Biochemist: The target is a bacterial PIN-domain toxin from a toxin-antitoxin system.

Target sequence: MIDLVLDANVALDWFLPSEVGIAYSAPLADAVSKGQVRFHVPLHFDVEVCGQLVKTHRRKPEPYSKKWLDTCLDTLDVLPVDTHAIGVNFKVLGDLASAYGLTVYDVPYFHLARMLGIPIASRDRGIIAACKSWNMVHWQPSV

Starting minibinder: MRRRGGYKMSERRERMKEKVKKKGKDSVRRIVRSVDDEEERYAKIFNLAIELLEEELEDDSFSVLEALPFMEYFIEIDREEEAERRRRR

A model of the two together, with the target as the first chain:
Amino acid sequence: MIDLVLDANVALDWFLPSEVGIAYSAPLADAVSKGQVRFHVPLHFDVEVCGQLVKTHRRKPEPYSKKWLDTCLDTLDVLPVDTHAIGVNFKVLGDLASAYGLTVYDVPYFHLARMLGIPIASRDRGIIAACKSWNMVHWQPSV
Amino acid sequence: MRRRGGYKMSERRERMKEKVKKKGKDSVRRIVRSVDDEEERYAKIFNLAIELLEEELEDDSFSVLEALPFMEYFIEIDREEEAERRRRR
């Protein structure tokens, strides 16, 4: 059992596959199917992922049909995810964004990984760089 | 078919994988040959992988995550077909 912070971009790779995204994210999905991983996310993860899926369906109902959307949302509903409130005020959020070199949208993911002392799964270059600067583990697929 | 006894779970799983890959291969090639836009191709291939997996699992609910290994395989076929198209001009 491995605990990981899950960035929205990795979850979106499962549903909106690309060559690069699937190479990183598919091994993690295999670990989920085998019950080998538990995810940790900030509060806005649900809105961020679901919002992108709904937006995609509305923009292109073909091939992103209602069935596609419902299948993706059903998968999200059963993911092994613990959701965390980070509990920071606006000034602290801004200060953390500056300290980490991240957008405010990425701060809760990286900060959560630091507070829990666990790896983060992300393809975001800013998060990868922050992991190096702060000695946090960026999760990598095994070879 | 899934209710047949006599075989190990790992062997049944491998037969299911090969069946999905086999059934999907020609369909993926048709998509690549008829759809120029890469994003649209991958979305159609994704829907195909879901459909094929649903057929093998019957009434079982399943997650998108179970389809991703087939997406990786099908994306490889897409790349091979796209490279061949560029050579043929």

Structural biologist: All structures and outcomes here are computed predictions, untested by experiment.

Biochemist: The first mutant changes the binder's glutamate 54 to leucine. What happens?

Structural biologist: Glu54, on helix 2, forms a salt bridge with the target's Lys67. Predicted affinity decreases, and the model cannot place the mutant reliably. Leucine cannot pair with lysine's charge, which probably explains the loss.

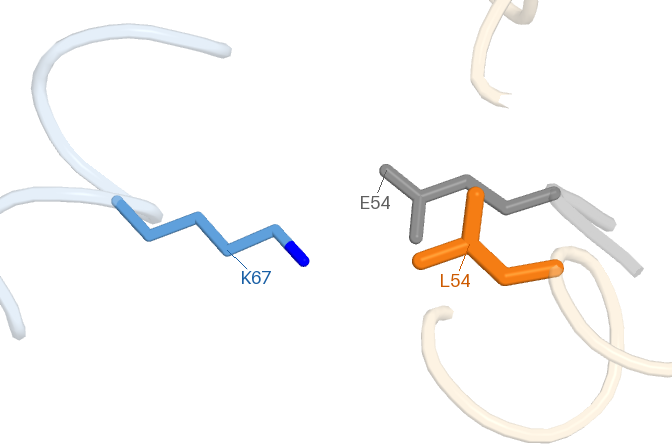
Glutamate 54 to leucine beside Lys67, with the old side chain gray, the new one orange and target residues blue. Dashes in these pictures mark polar contacts in a single prediction; the text counts only contacts that most of the models share.

Biochemist: What about glutamate 40 to methionine, leucine 65 to asparagine and arginine 79 to tyrosine together?

Structural biologist: Glu40 grazes target Pro63. On helix 3, Leu65 rests against target Trp14, Ala29, Val32 and Thr75, while Arg79 pairs with target Glu19. Predicted affinity is far lower, with no dependable pose. A polar group in a greasy patch and a lost salt bridge could both contribute.

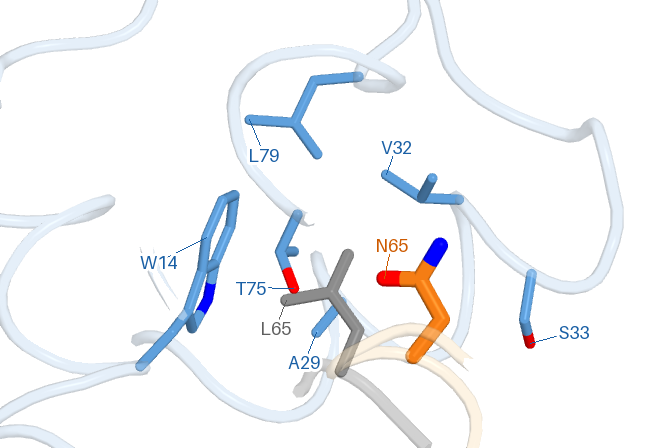
Leucine 65 to asparagine, with target Trp14, Ala29, Val32 and Thr75.

Biochemist: And alanine 43 to leucine?

Structural biologist: Ala43 lies against the target's Pro63 and Tyr64. The mutant is a poorer predicted binder, and its placement is uncertain. Leucine may be too bulky where helix 2 approaches this target loop.

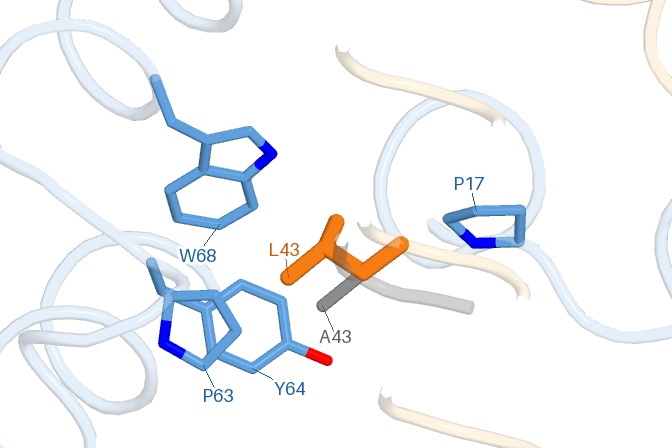
Alanine 43 to leucine, near target Pro63, Tyr64 and Trp68.

Biochemist: How does phenylalanine 46 to methionine fare?

Structural biologist: Phe46 contacts target Phe15, Pro17 and Trp68. The prediction hardly changes, so the parent sequence, our best so far, stays. Met46 keeps only Pro17, which binder Tyr42 now also touches, and binder Leu68 loses target Ile22. A flexible hydrophobic chain seems an adequate substitute.

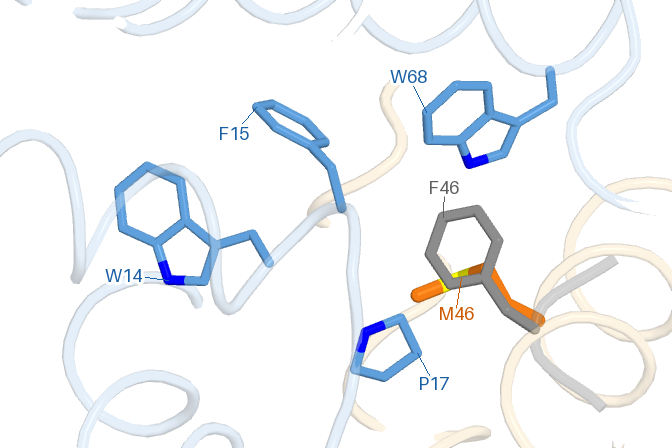
Phenylalanine 46 to methionine, among target Trp14, Phe15, Pro17 and Trp68.

Biochemist: Suppose we combine glutamate 39 to leucine with glutamate 54 to aspartate.

Structural biologist: Glu39 hydrogen-bonds to target Tyr64, and Glu54 pairs with target Lys67. This scores below the parent sequence, without a trustworthy pose. Leucine cannot make that hydrogen bond, and aspartate may fall short of the lysine, but their effects cannot be separated.

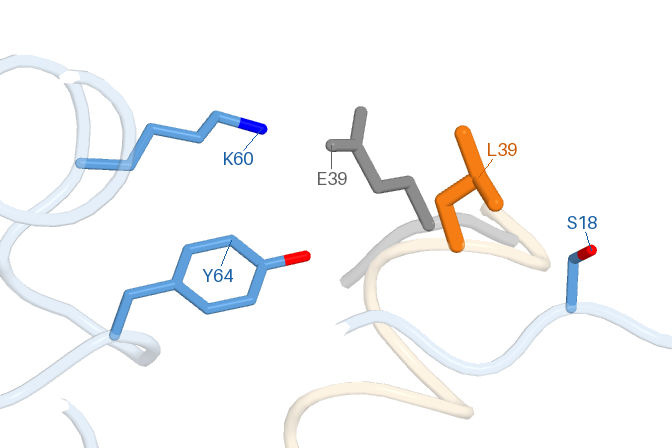
Glutamate 39 to leucine, with target Ser18, Lys60 and Tyr64.

Biochemist: What does tyrosine 42 to histidine do?

Structural biologist: Tyr42 leans on the target's Ser18. Predicted affinity is about the same, and the swap is not kept. His42 hydrogen-bonds to the backbone of target Pro17, apparently trading one modest contact for another.

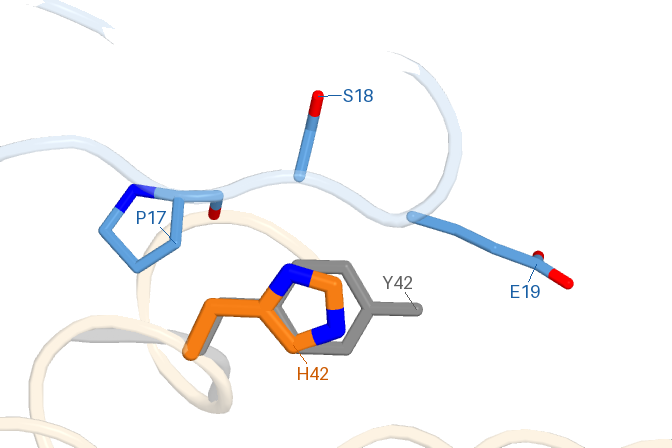
Tyrosine 42 to histidine, beside target Pro17, Ser18 and Glu19.

Biochemist: And serine 63 to lysine?

Structural biologist: Ser63, on helix 3, only brushes target Thr75. Predicted affinity increases, making this the new parent sequence. Lys63 itself just skims target Thr71. However, binder Ile50 now meets Thr71, and binder Ser61 and Phe62 reach target Val78, while Val64 loses its backbone hydrogen bond to target Thr75. The benefit may come indirectly, through the neighbours' packing.

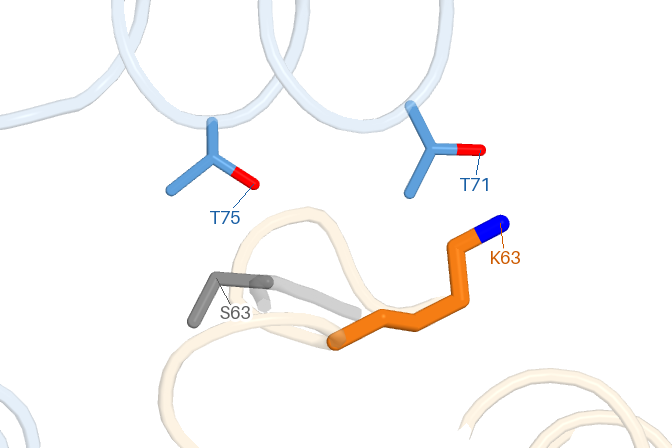
Serine 63 to lysine, near target Thr71 and Thr75.

Biochemist: What comes of isoleucine 50 to glycine with leucine 65 to tyrosine?

Structural biologist: Ile50 touches target Thr71, and Leu65 occupies the patch around target Trp14 and Val32. Predicted affinity decreases sharply, and no reliable complex emerges. Glycine removes packing and can destabilize a helix, while tyrosine may bury an unpaired hydroxyl. Either could be responsible.

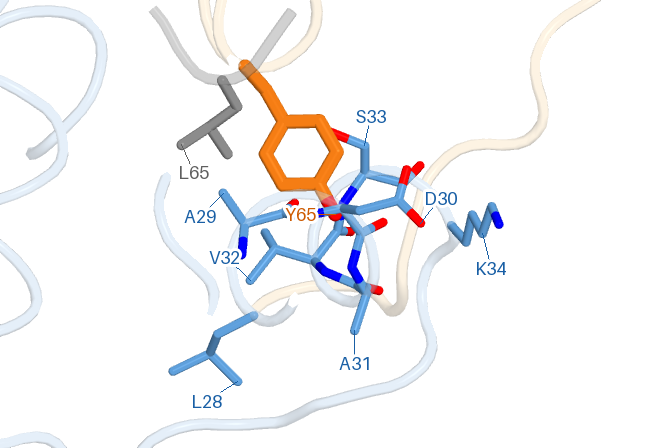
Leucine 65 to tyrosine, overlaid on the parent sequence's pose, near target Ala29, Val32 and Ser33.

Biochemist: How about lysine 44 to arginine?

Structural biologist: Lys44 rests on the target's Pro63. The mutant scores level with the parent sequence, which stays. Arg44 keeps that contact and adds a salt bridge to target Glu62, while binder Glu72 loses target Ala26. An exposed salt bridge may gain little in competition with water.

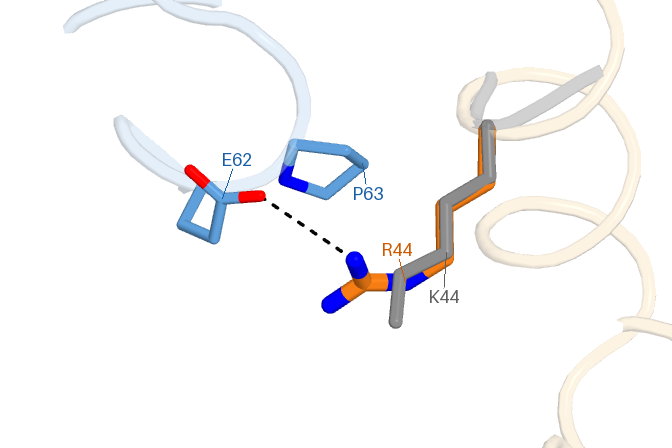
Lysine 44 to arginine, with target Glu62 and Pro63.

Biochemist: Take leucine 68 to isoleucine plus arginine 85 to leucine.

Structural biologist: Leu68 currently touches target Trp14 and Ala26, and Arg85 has no lasting target contact. The pair gives a better predicted binder and is carried forward. Ile68 adds target Ile22 and Ala29, while Leu85 stays clear. Isoleucine's branching plausibly fits this hydrophobic surface better, though neither swap is assessed alone.

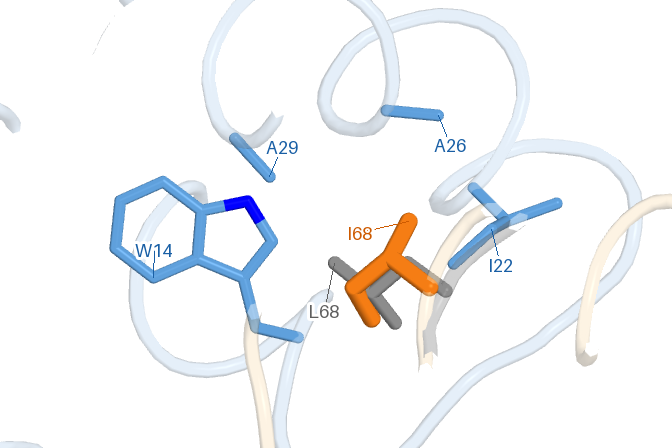
Leucine 68 to isoleucine, against target Trp14, Ile22, Ala26 and Ala29.

Biochemist: What if alanine 43 to leucine and lysine 44 to arginine come together?

Structural biologist: Ala43 sits against target Pro63 and Tyr64, and Lys44 now only grazes Pro63. Predicted affinity is much lower. Leu43 additionally reaches target Trp68, but Arg44 makes no stable contact. Binder Asn47 loses its hydrogen bond to target Pro63's backbone, and binder Phe46 and Ile50 lose packing. Given the earlier single swaps, I suspect leucine is displacing helix 2.

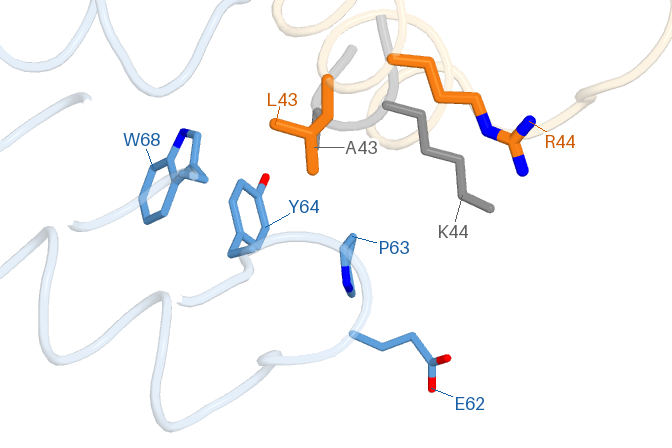
Alanine 43 to leucine and lysine 44 to arginine, with target Glu62, Pro63, Tyr64 and Trp68.

Biochemist: And methionine 71 to alanine with arginine 79 to glutamine?

Structural biologist: Met71 covers target Pro17, and Arg79 forms a salt bridge with target Glu19. This scores far below the parent sequence, and the model finds no convincing arrangement. Losing both hydrophobic bulk and a charge pair may loosen helix 3, in unknown proportions.

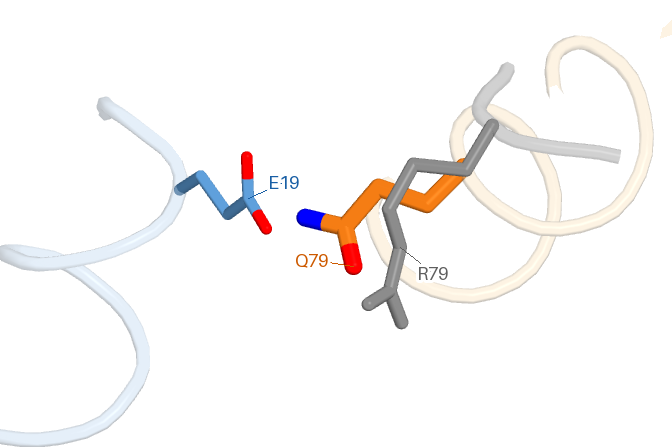
Arginine 79 to glutamine, beside target Glu19.

Biochemist: What is the effect of valine 64 to isoleucine?

Structural biologist: Val64 nestles among target Trp14, Phe15, Thr71 and Thr75. Predicted affinity decreases steeply. Ile64 trades Trp14 for target Cys72, while binder Phe46 loses Cys72 and binder Ile50 loses Thr71. Despite new contacts elsewhere, the site seems too tight for one extra carbon.

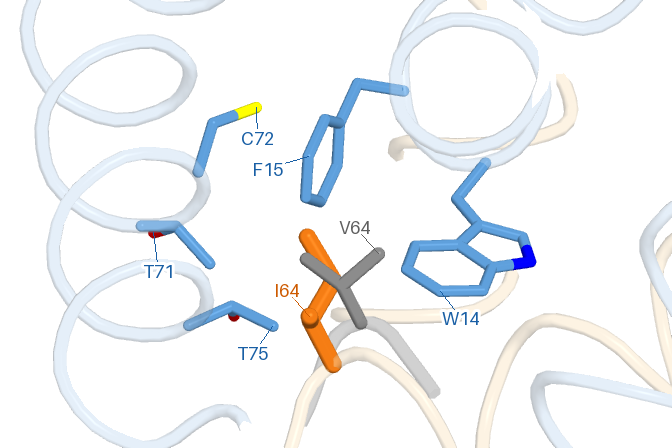
Valine 64 to isoleucine, among target Trp14, Phe15, Thr71, Cys72 and Thr75.

Biochemist: How do phenylalanine 46 to tyrosine and phenylalanine 62 to proline do together?

Structural biologist: Phe46 now contacts target Pro17, Trp68 and Cys72, and Phe62, in a loop, touches target Val78. The result is a much poorer predicted binder whose position is unresolved. The hydroxyl may suit its nonpolar surroundings badly, or proline may distort the loop.

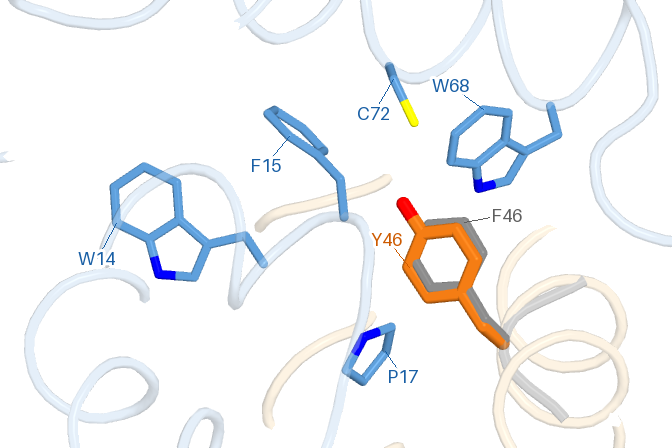
Phenylalanine 46 to tyrosine, with target Phe15, Pro17, Trp68 and Cys72.

Biochemist: And methionine 71 to isoleucine?

Structural biologist: Met71 lies on the target's Pro17. Predicted affinity is higher, so this becomes the parent sequence. Ile71 holds the same contact, binder Tyr42 gains Pro17 and binder Phe46 gains target Phe15, though binder Glu72 loses target Ala26. The stiffer side chain may help its neighbours settle.

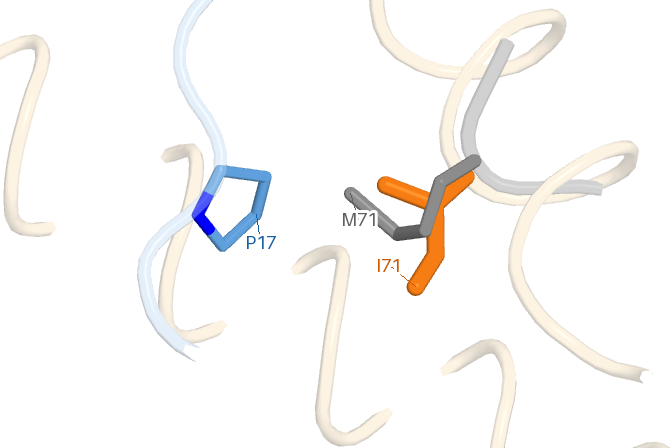
Methionine 71 to isoleucine, against target Pro17.

Biochemist: Consider serine 61 to lysine, leucine 65 to phenylalanine and arginine 79 to lysine.

Structural biologist: Ser61 lightly touches target Thr75 and Val78, Leu65 meets target Trp14, Ala29, Val32 and Thr75, and Arg79 pairs with target Glu19. This mutant scores above the parent sequence and replaces it. Lys61 settles on Val78, Phe65 extends to target Leu79, and Lys79 preserves the salt bridge, although binder Phe46 and Val64 shed some packing. A larger nonpolar ring may fill the patch better, but no swap earns sole credit.

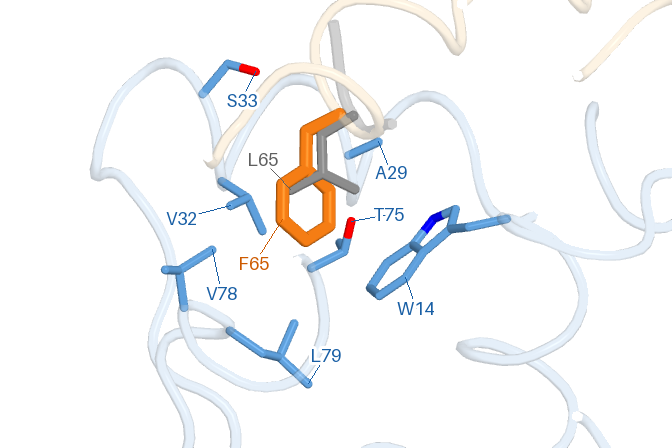
Leucine 65 to phenylalanine, with target Trp14, Ala29, Val32, Thr75 and Leu79.

Biochemist: What about glutamate 54 to arginine with isoleucine 68 to methionine?

Structural biologist: Glu54 pairs with target Lys67, and Ile68 spans target Trp14, Ile22, Ala26 and Ala29. Predicted affinity decreases. Arg54 hydrogen-bonds to target Thr71 but brings positive charge close to Lys67, and Met68 loses Ile22. Repulsion and looser packing could both matter.

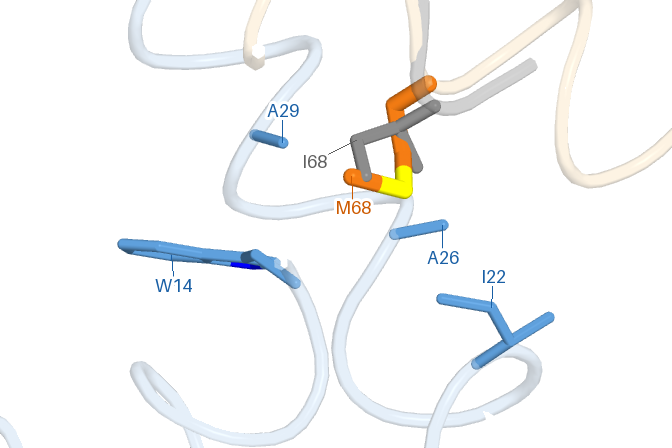
Isoleucine 68 to methionine, with target Trp14, Ile22, Ala26 and Ala29.

Biochemist: And tyrosine 42 to asparagine?

Structural biologist: Tyr42 contacts target Pro17 and Ser18. Predicted affinity is essentially unchanged, so the parent sequence stays. Asn42 touches Pro17 and hydrogen-bonds to its backbone, while binder Lys79 loses its salt bridge. As with histidine, a polar contact seems able to replace tyrosine's packing.

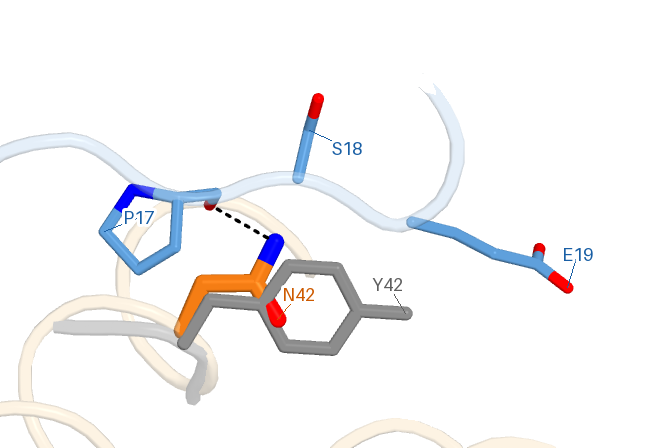
Tyrosine 42 to asparagine, beside target Pro17, Ser18 and Glu19.

Biochemist: Which design comes out best overall?

Structural biologist: The one carrying Lys61, Lys63, Phe65, Ile68, Ile71, Lys79 and Leu85. Its predicted affinity is far higher than the starting design's, and its interface is modelled with confidence.

Final sequence: MRRRGGYKMSERRERMKEKVKKKGKDSVRRIVRSVDDEEERYAKIFNLAIELLEEELEDDKFKVFEAIPFIEYFIEIDKEEEAELRRRR

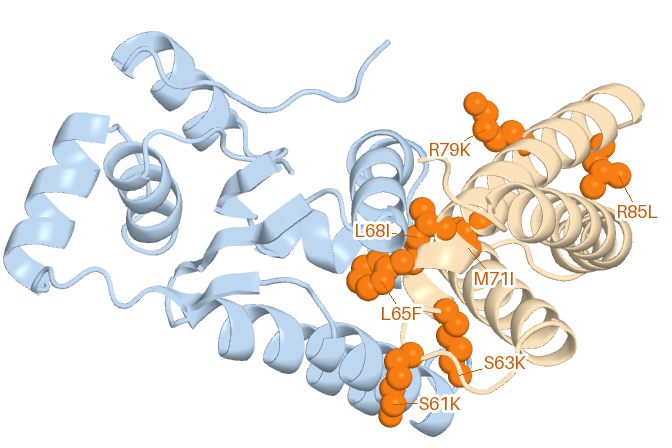
The final complex, with the target pale blue, the binder pale orange and side chains that differ from the start as orange spheres.

Biochemist: So what does this target want from a binder?

Structural biologist: The predictions favor closely fitted hydrophobic side chains on helix 3: valine at 64 against target Phe15 and Thr75, phenylalanine at 65 by target Trp14, Val32 and Leu79, isoleucine at 68 by target Ile22 and Ala26, and isoleucine at 71 on target Pro17. Lysine is favored at 63, where the neighbouring loop packs against target Val78.

On helix 2, they favor a small residue at 43 and phenylalanine or methionine at 46, while 42 tolerates polar replacements. Around this core, the best design pairs Glu54 with target Lys67 and Lys79 with target Glu19, and hydrogen-bonds Glu39 to target Tyr64 and Asn47 to target Pro63's backbone.

The predictions argue most clearly against extra bulk at 43 or 64 and against losing the negative charge at 54. Polar groups at 46 or 65, glycine at 50, proline at 62, alanine at 71 and a neutral residue at 79 also look unfavorable, though that evidence comes only from combined swaps.